The target is a tRNA-ribosyltransferase family protein from an uncultured Fibrobacter sp.

Target sequence: MKTPPPPTLQCRGVGTPWNLPELIKRGVDMFDCILPAKNAQDGLVYTSRGVLRYKNAKFADDNRPLDPECDCHCCRNYTRAYVRHLFKTKEPLGWTLSTLHNLHFYLHLMQQARDHIEAGDFEDWSDKIIPQLQQEAE

Starting binder sequence: RRRLLERLRGRWRLRMSVRVRGGEPLPLRSLEELEEFVMAFDPSRSSENGFRVRMRLPPVDAEDDDAAPFSIMISVEYDDDQ

Predicted starting complex, target first:
């Protein structure tokens, strides 16, 4: 007769990039997040410099990638102005590129967390990255 | 204290998979495969909140030998009748 596994700690209804380092530090072992795809519907992506709401008019002629430090397919091949145009014309590619970017960002952030746990400086890294993720990207 | 963080060292492996409608997970071997899946995904064939990311970390009380690999699972709710 198999015994049940020990209880695990789960956290639902969270999962912004700035929540993840704290959840890791607190030992949360599973969380669900719809934000990468859901926020893409609203023209919101996460970047190394914070939240980018690319539908804003100030990005209409911005020829930078969504995140200049990102190497996802979207950031290698498309600009903020182009993704904004796709969003405004309701082209499905706009959602696709934004979702792809957000998933890549989340996975890269988790890899960074792993690297800093391995290096022994996770708490210092976490303290620096959280406010950087929460700001508005220029 | 900070013993959880020490237990995670050397035990994390990134695993990715996709699951449609609660079916069996199909492994994704790289970020490039994840990108290919998303590029091929037709958003009109899924519910508004059907594209979910689930992330799993090793349990808090696991010994280093018993720590489960870190895994990420992307669950897609896909409704044929949309």
């Amino acid at each position: 007769m198999k015994t049940p596994p020990p209880p695990t700690l789960q956290c639902r209804g969270v999962g912004t990039p700035w929540n993840l380092p704290e959840l890791i530090k607190r030992g949360v072992d599973m969380f669900d997040c719809i934000l990468p795809a859901k926020n893409a519907q609203d023209g919101l992506v996460y970047t190394s410099r914070g939240v980018l709401r690319y539908k804003n008019a100030k990005f209409a002629d911005d020829n930078r990638p969504l995140d200049p430090e990102c190497d996802c397919h979207c950031c290698r091949n498309y600009t903020r102005a182009y993704v904004r145009h796709l969003f405004k014309t309701k082209e499905p590619l706009g959602w696709t590129l934004s979702t792809l970017h957000n998933l890549h960002f989340y996975l890269h952030l988790m890899q960074q967390a792993r690297d800093h746990i391995e290096a022994g400086d996770f708490e210092d890294w976490s303290d620096k990255i959280i406010p950087q993720l929460q700001q508005e990207a220029e | 204290r900070r013993r959880l963080l020490e237990r995670l060292r050397g035990r994390w492996r990134l695993r990715m998979s996709v699951r449609v409608r609660g079916g069996e997970p199909l492994p994704l071997r790289s970020l490039e495969e994840l990108e290919e899946f998303v590029m091929a995904f037709d958003p009109s064939r899924s519910s508004e909140n059907g594209f979910r990311v689930r992330m799993r970390l090793p349990p808090v009380d696991a010994e280093d030998d018993d720590a489960a690999p870190f895994s990420i699972m992307i669950s897609v709710e896909y409704d044929d009748d949309q």

All structures are computed, and the effect of each swap is inferred from those predictions, not measured.

The first candidate combines p.Met39Leu and p.Ile72Leu and is computed to be favorable. Binder residue 39, in helix 2, still rests against target His73 and Leu100, while residue 72, in strand 3, keeps target Leu107. Leucine may fit these largely nonpolar sites better, but the unchanged partners do not show which swap helps. This candidate becomes the template, the design on which further swaps are made.

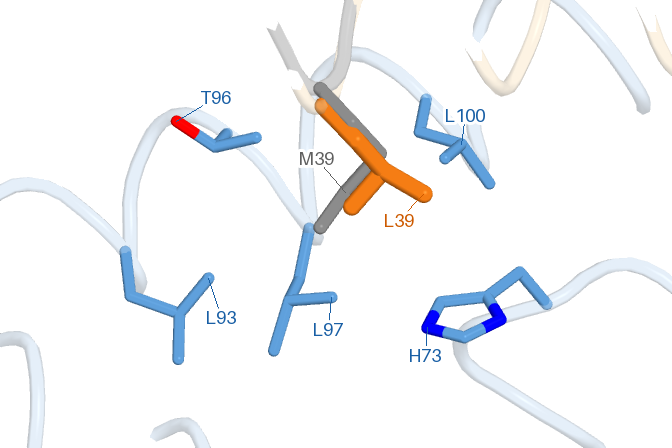
The p.Met39Leu site near target His73 and Leu100, with the old side chain in gray, the new one in orange and target residues in blue. Throughout, dashed lines are the polar contacts of just the one model drawn; the text counts only contacts that most of the models share.

Pairing p.Trp12Leu with p.Glu77Leu is computed to be strongly unfavorable. The binder's loop tryptophan spans target Ile24, Met110, Arg114 and Ile117, whereas the smaller leucine reaches only the last two. Binder residue 77, in strand 3, has no stable target contact in either form. Reduced nonpolar coverage is a plausible cause, though the swaps are not separated here.

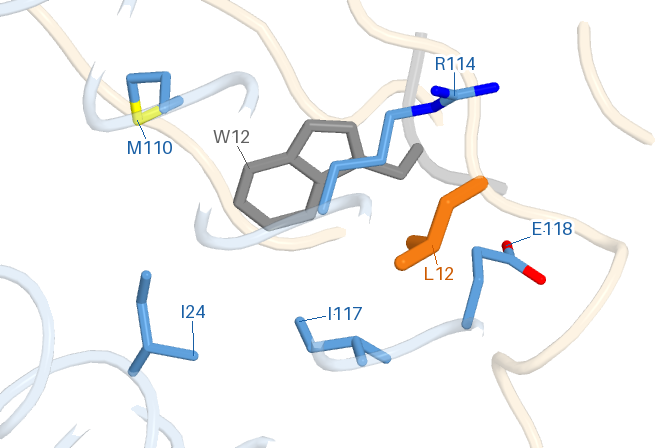
The p.Trp12Leu site with target Ile24, Met110, Arg114 and Ile117.

On its own, p.Glu77Leu is computed to be unfavorable. Neither side chain engages the target steadily, so direct contacts do not explain the result. The penalty is smaller than that of the pair, suggesting that replacing binder Trp12 adds a cost.

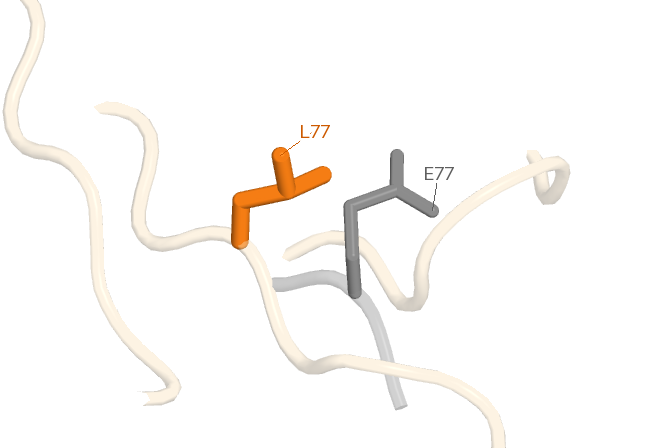
The p.Glu77Leu site, with no target residue near enough to draw.

A candidate with p.Leu34Phe and p.Phe70Leu is computed to be markedly unfavorable. In binder helix 2, Phe34 keeps target Leu103 and adds Leu107, while loop residue 70 loses its contact with target Met110. Either crowding by the new ring or the lost packing could be responsible. The template is retained.

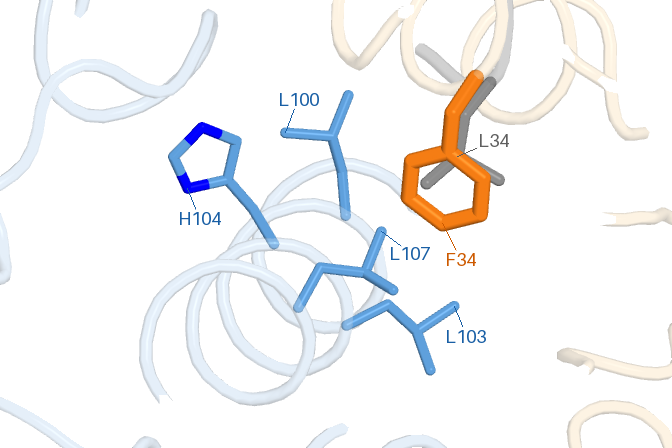
The p.Leu34Phe site with target Leu100, Leu103, His104 and Leu107.

Together, p.Leu34Val, p.Leu39Val and p.Phe51Tyr are computed to be strongly unfavorable. No reliable placement of the binder emerges, so new contacts cannot be assigned. In the template, binder Leu34 meets target Leu103, Leu39 meets His73 and Leu100, and Phe51 of strand 2 lies against Ala37, Trp95, Thr99 and Leu103. Valine is shorter and less suited to helices, and tyrosine brings a hydroxyl into a mostly nonpolar site. Any of these could contribute.

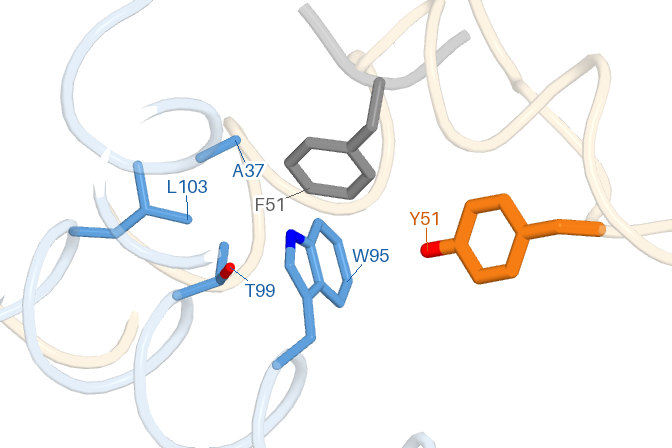
The p.Phe51Tyr site, overlaid on the template's pose, with target Ala37, Trp95, Thr99 and Leu103.

The combination of p.Glu36Ala, p.Phe70Ile and p.Met73Thr is computed to be favorable, and the binder shifts on the target. Binder Thr73, unlike the methionine before it, forms backbone hydrogen bonds with target Phe31 and Cys33 and touches Asp32. Strand 3 thus pairs with a target strand that strand 2 engages in the starting design. Binder Ile70 only grazes target Ile24, Asp29, Met110 and Ile117, and residue 36 in helix 2 has no steady partner before or after. Threonine's preference for strands may support the pairing, but no swap can be credited individually. All three enter the template.

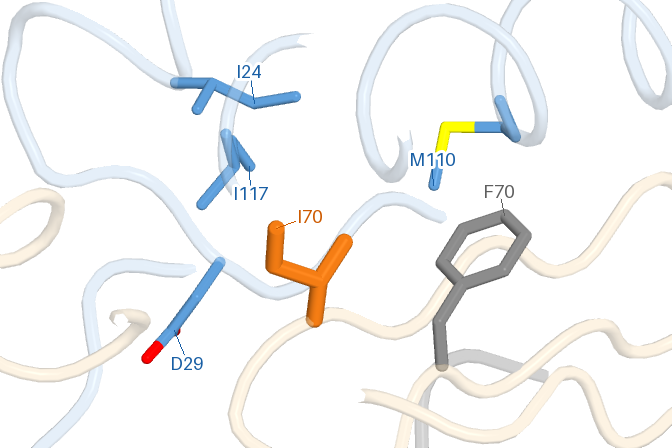
The p.Phe70Ile site in the new pose, with target Ile24, Asp29, Met110 and Ile117.

The swap p.Ser75Ala is computed to be about neutral. This strand 3 residue bonds to target Cys33 through its backbone, which alanine does as well as serine. The template keeps Ser75.

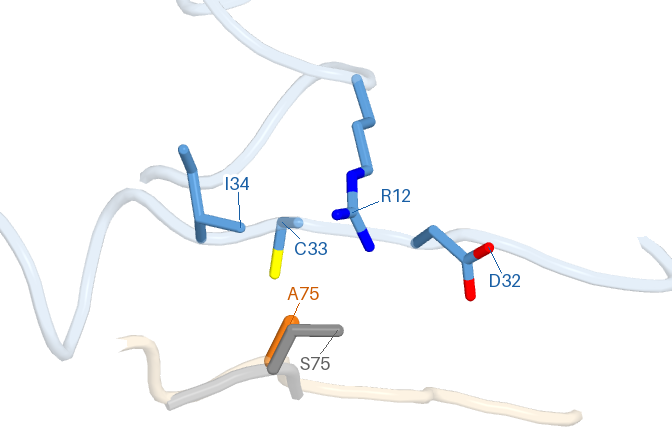
The p.Ser75Ala site with target Asp32, Cys33 and Ile34.

With p.Glu35Phe and p.Gln82Val, the result is computed to be unfavorable, and the binder adopts a different pose. In helix 2, binder Glu35 forms a salt bridge with target Arg76 and a hydrogen bond to the His73 backbone, and packs against Cys72, His73 and Leu100. Phenylalanine retains only the packing with His73 and Leu100. Because the binder's terminal residue 82 stays clear of the target, the lost polar bonds are the likelier cause.

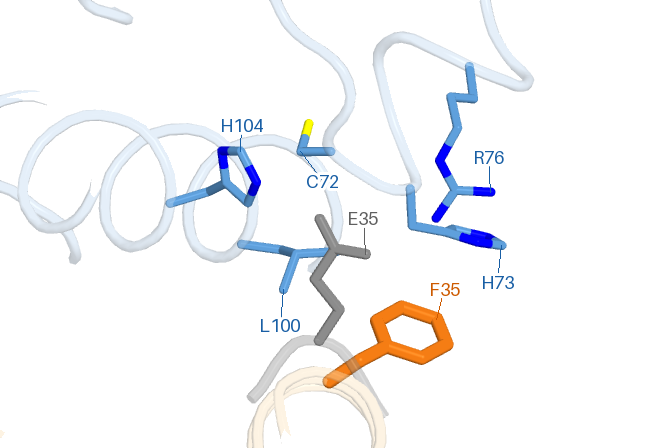
The p.Glu35Phe site with target Cys72, His73, Arg76, Leu100 and His104.

The single swap p.Ser17Lys is computed to be favorable. Neither residue at this strand 1 position makes a lasting target contact, so the benefit appears indirect. Elsewhere, binder Leu5 gains target Ile117, Leu8 packs against target Arg114, and the Gly10 backbone bonds to that same arginine. The contacts do not reveal how lysine brings this about. Lys17 is carried into the template.

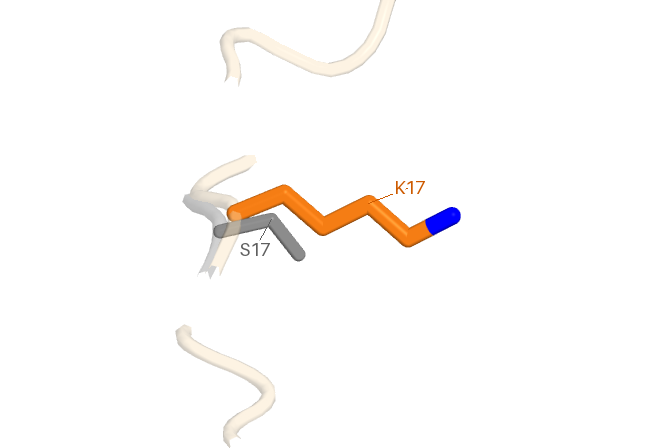
The p.Ser17Lys site, with no target residue within drawing range.

A candidate carrying p.Arg1Ile, p.Ser71Val and p.Tyr78Met is computed to be strongly unfavorable. Binder residue 1 remains off the target, Val71 preserves strand 3's backbone bonds to target Asp29 and Phe31, and loop residue Met78 gains target Trp95. However, binder helix 1 loses the contacts of Leu4 with target Gly27 and Asp29 and of Leu5 with Ile117. Those losses may outweigh the gain, but cannot be traced to one swap.

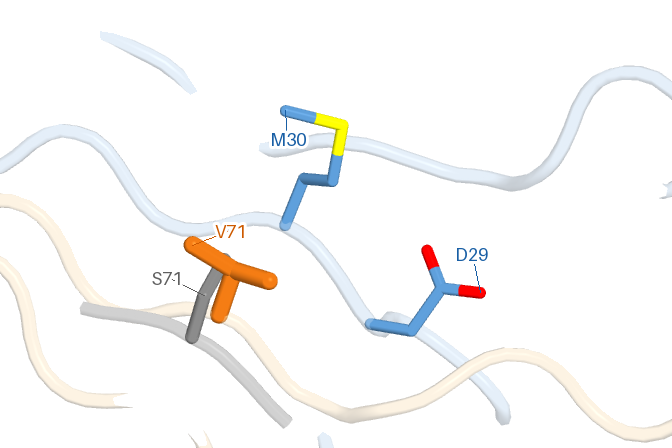
The p.Ser71Val site with target Asp29 and Met30.

By itself, p.Leu31Ser is computed to be highly unfavorable. Binder Leu31 projects from helix 2 onto target His104, Leu107 and His108. Serine only brushes the first two, and the pose shifts. A small polar side chain probably cannot replace the nonpolar bulk that seats this helix against the target's helix.

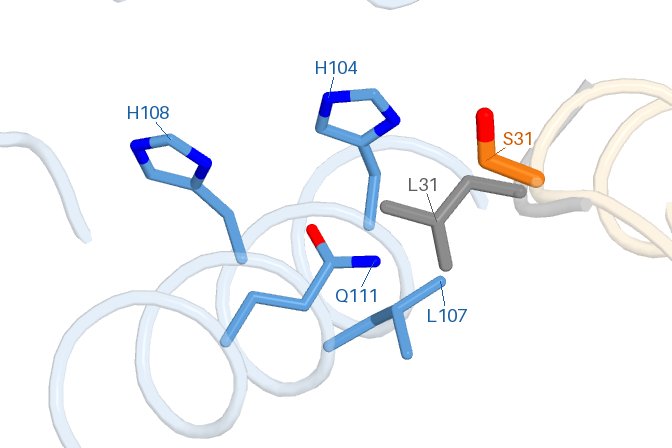
The p.Leu31Ser site with target His104, Leu107, His108 and Gln111.

Introducing p.Arg1Val with p.Ser75Pro is computed to be strongly unfavorable, and the complex has no dependable pose. In the template, binder Arg1 has no steady partner, whereas Ser75 makes a backbone bond with target Cys33. Proline lacks an amide hydrogen and distorts strands, so disrupted pairing is the more plausible explanation, although the swap is not tested alone.

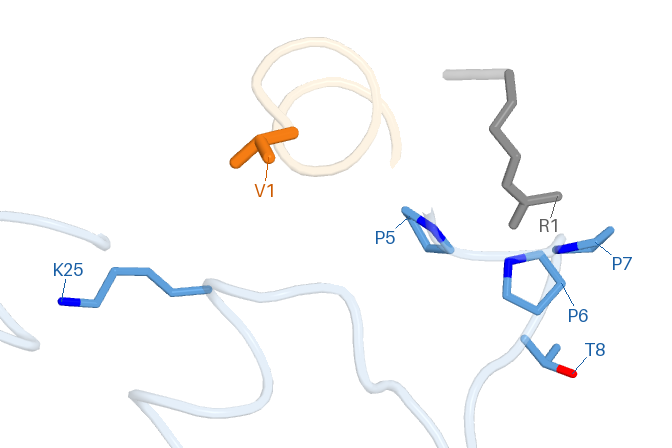
The p.Arg1Val site, overlaid on the template's pose, with target Pro5, Pro6, Pro7, Thr8 and Lys25.

Tested alone, p.Trp12Leu is computed to be unfavorable. In the current template, binder Trp12 lies against target Gln111, Arg114 and Asp115 and donates a hydrogen bond to Asp115. Leucine holds none of these contacts, and binder Leu5 also loses target Ile117 and Phe122. The large indole, with its hydrogen bond donor, seems to anchor the loop and the neighboring helix.

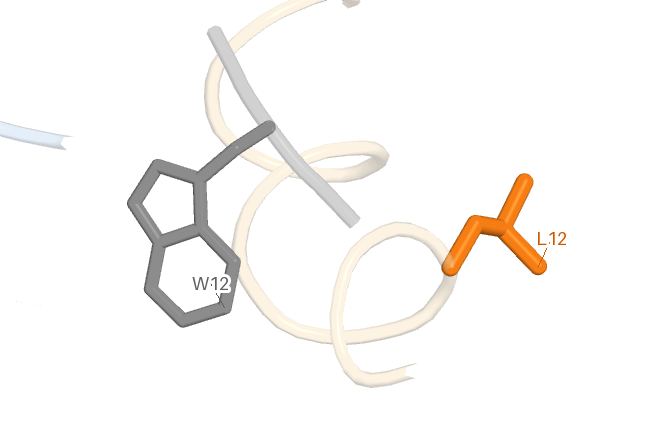
The p.Trp12Leu site in the new pose, with no target residue close enough to show.

The set of p.Pro69Thr, p.Ser75Ala and p.Glu77Leu is computed to be markedly unfavorable. The pose shifts, and binder loop residue 69 loses its faint contact with target Asp29. Binder residues 75 and 77 lose their backbone bonds to target Cys33 and Gln41, respectively. This end of strand 3 appears to loosen, though the contribution of each swap is unresolved.

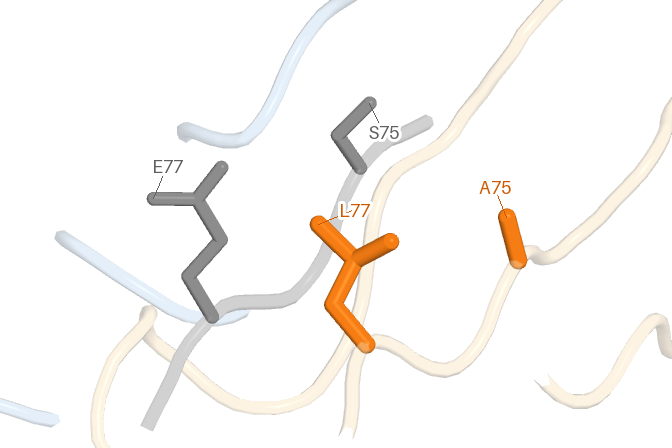
The p.Ser75Ala and p.Glu77Leu sites in the new pose, with no target residue near enough to draw.

On the template containing Lys17, p.Ser75Ala is computed to be unfavorable. The backbone bond to target Cys33 persists, so local contacts do not account for the decline. Farther away, binder Leu8 and Gly10 lose their hold on target Arg114, including contacts that arrived with Lys17. A swap that is neutral in one background can therefore carry a cost in another.

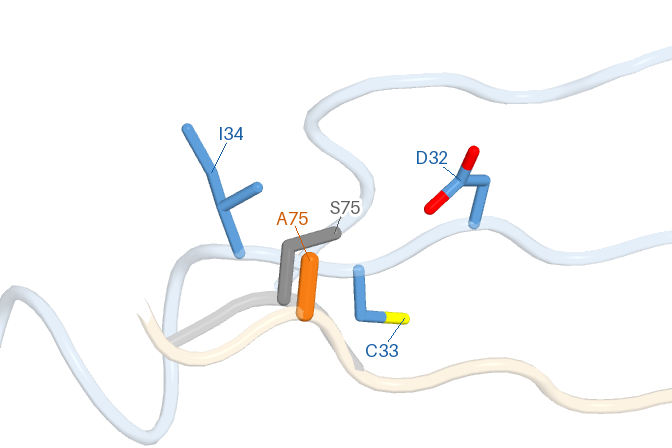
The p.Ser75Ala site with target Asp32, Cys33 and Ile34.

Combining p.Trp12Leu and p.Ser75Ala is also computed to be unfavorable. Binder Leu12 keeps target Gln111 but gives up Arg114 and Asp115, while Ala75 stays bonded to target Cys33. Binder Leu4 and Leu5 also lose contacts. The result agrees with each swap's separate effect on this template, with no sign that one rescues the other.

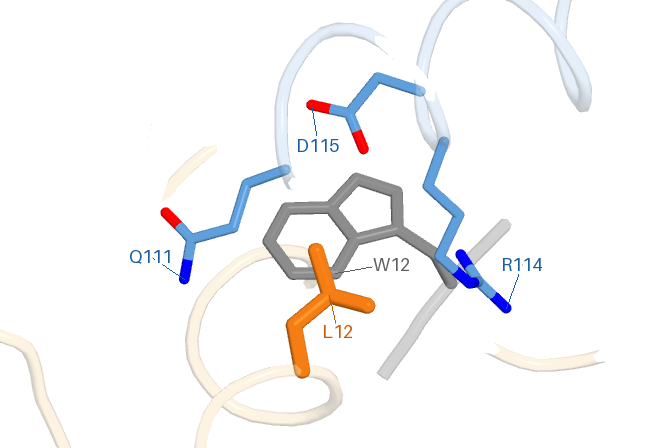
The p.Trp12Leu site in the new pose, with target Gln111, Arg114 and Asp115.

The conservative swap p.Ser71Thr is computed to be unfavorable. Binder residue 71 retains its backbone bonds to target Asp29 and Phe31, but binder Leu8 and Gly10 again release target Arg114. Threonine and the earlier valine both branch close to the backbone, which may suit this site poorly, although the local contacts do not demonstrate it.

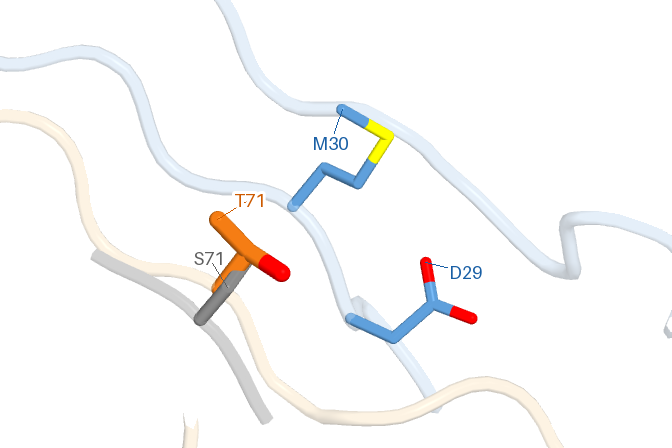
The p.Ser71Thr site with target Asp29 and Met30.

The best design overall is the template carrying p.Ser17Lys, p.Glu36Ala, p.Met39Leu, p.Phe70Ile, p.Ile72Leu and p.Met73Thr. It is computed to be far more favorable than the starting binder, and its interface is predicted with confidence.

Final binder sequence: RRRLLERLRGRWRLRMKVRVRGGEPLPLRSLEELEAFVLAFDPSRSSENGFRVRMRLPPVDAEDDDAAPISLTISVEYDDDQ

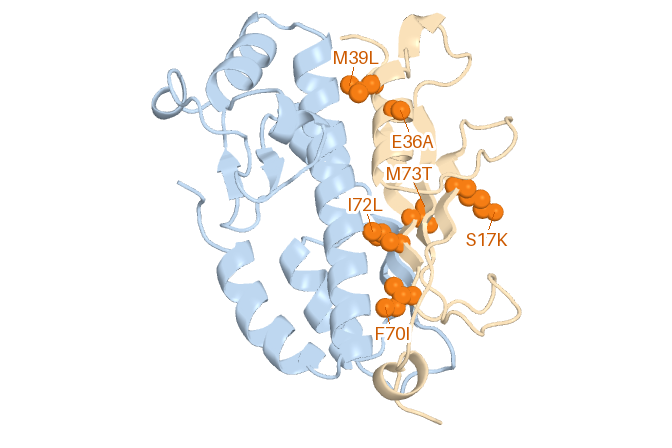
The whole final complex, with the target in pale blue, the binder in pale orange and side chains that differ from the start as orange spheres.

Against this target, the predictions favor a binder strand that pairs with the backbone of target Asp29, Phe31 and Cys33, here through Ser71, Thr73 and Ser75. The intervening binder residues Leu72 and Ile74, along with Val76, Phe51 and Met55, supply nonpolar side chains to the target surface around Leu103, Tyr106, Leu107 and Met110. In binder helix 2, the predictions favor leucine at 31 against target His104, Leu107 and His108, leucine at 39 against His73 and Leu100, and glutamate at 35 opposite Arg76. Binder Trp12 provides a broad ring and a hydrogen bond donor for target Gln111, Arg114 and Asp115, with Leu5, Leu8 and Gly10 securing the region around target Arg114 and Ile117. Lysine at binder position 17 is favored despite having no steady target contact.

The predictions argue against shrinking binder Leu31 or Trp12, placing leucine at 77, or replacing Ser71 with threonine or Ser75 with alanine in the final background. With less certainty, since these swaps appear only in combinations, they also disfavor proline in the pairing strand and loss of the charge at binder position 35.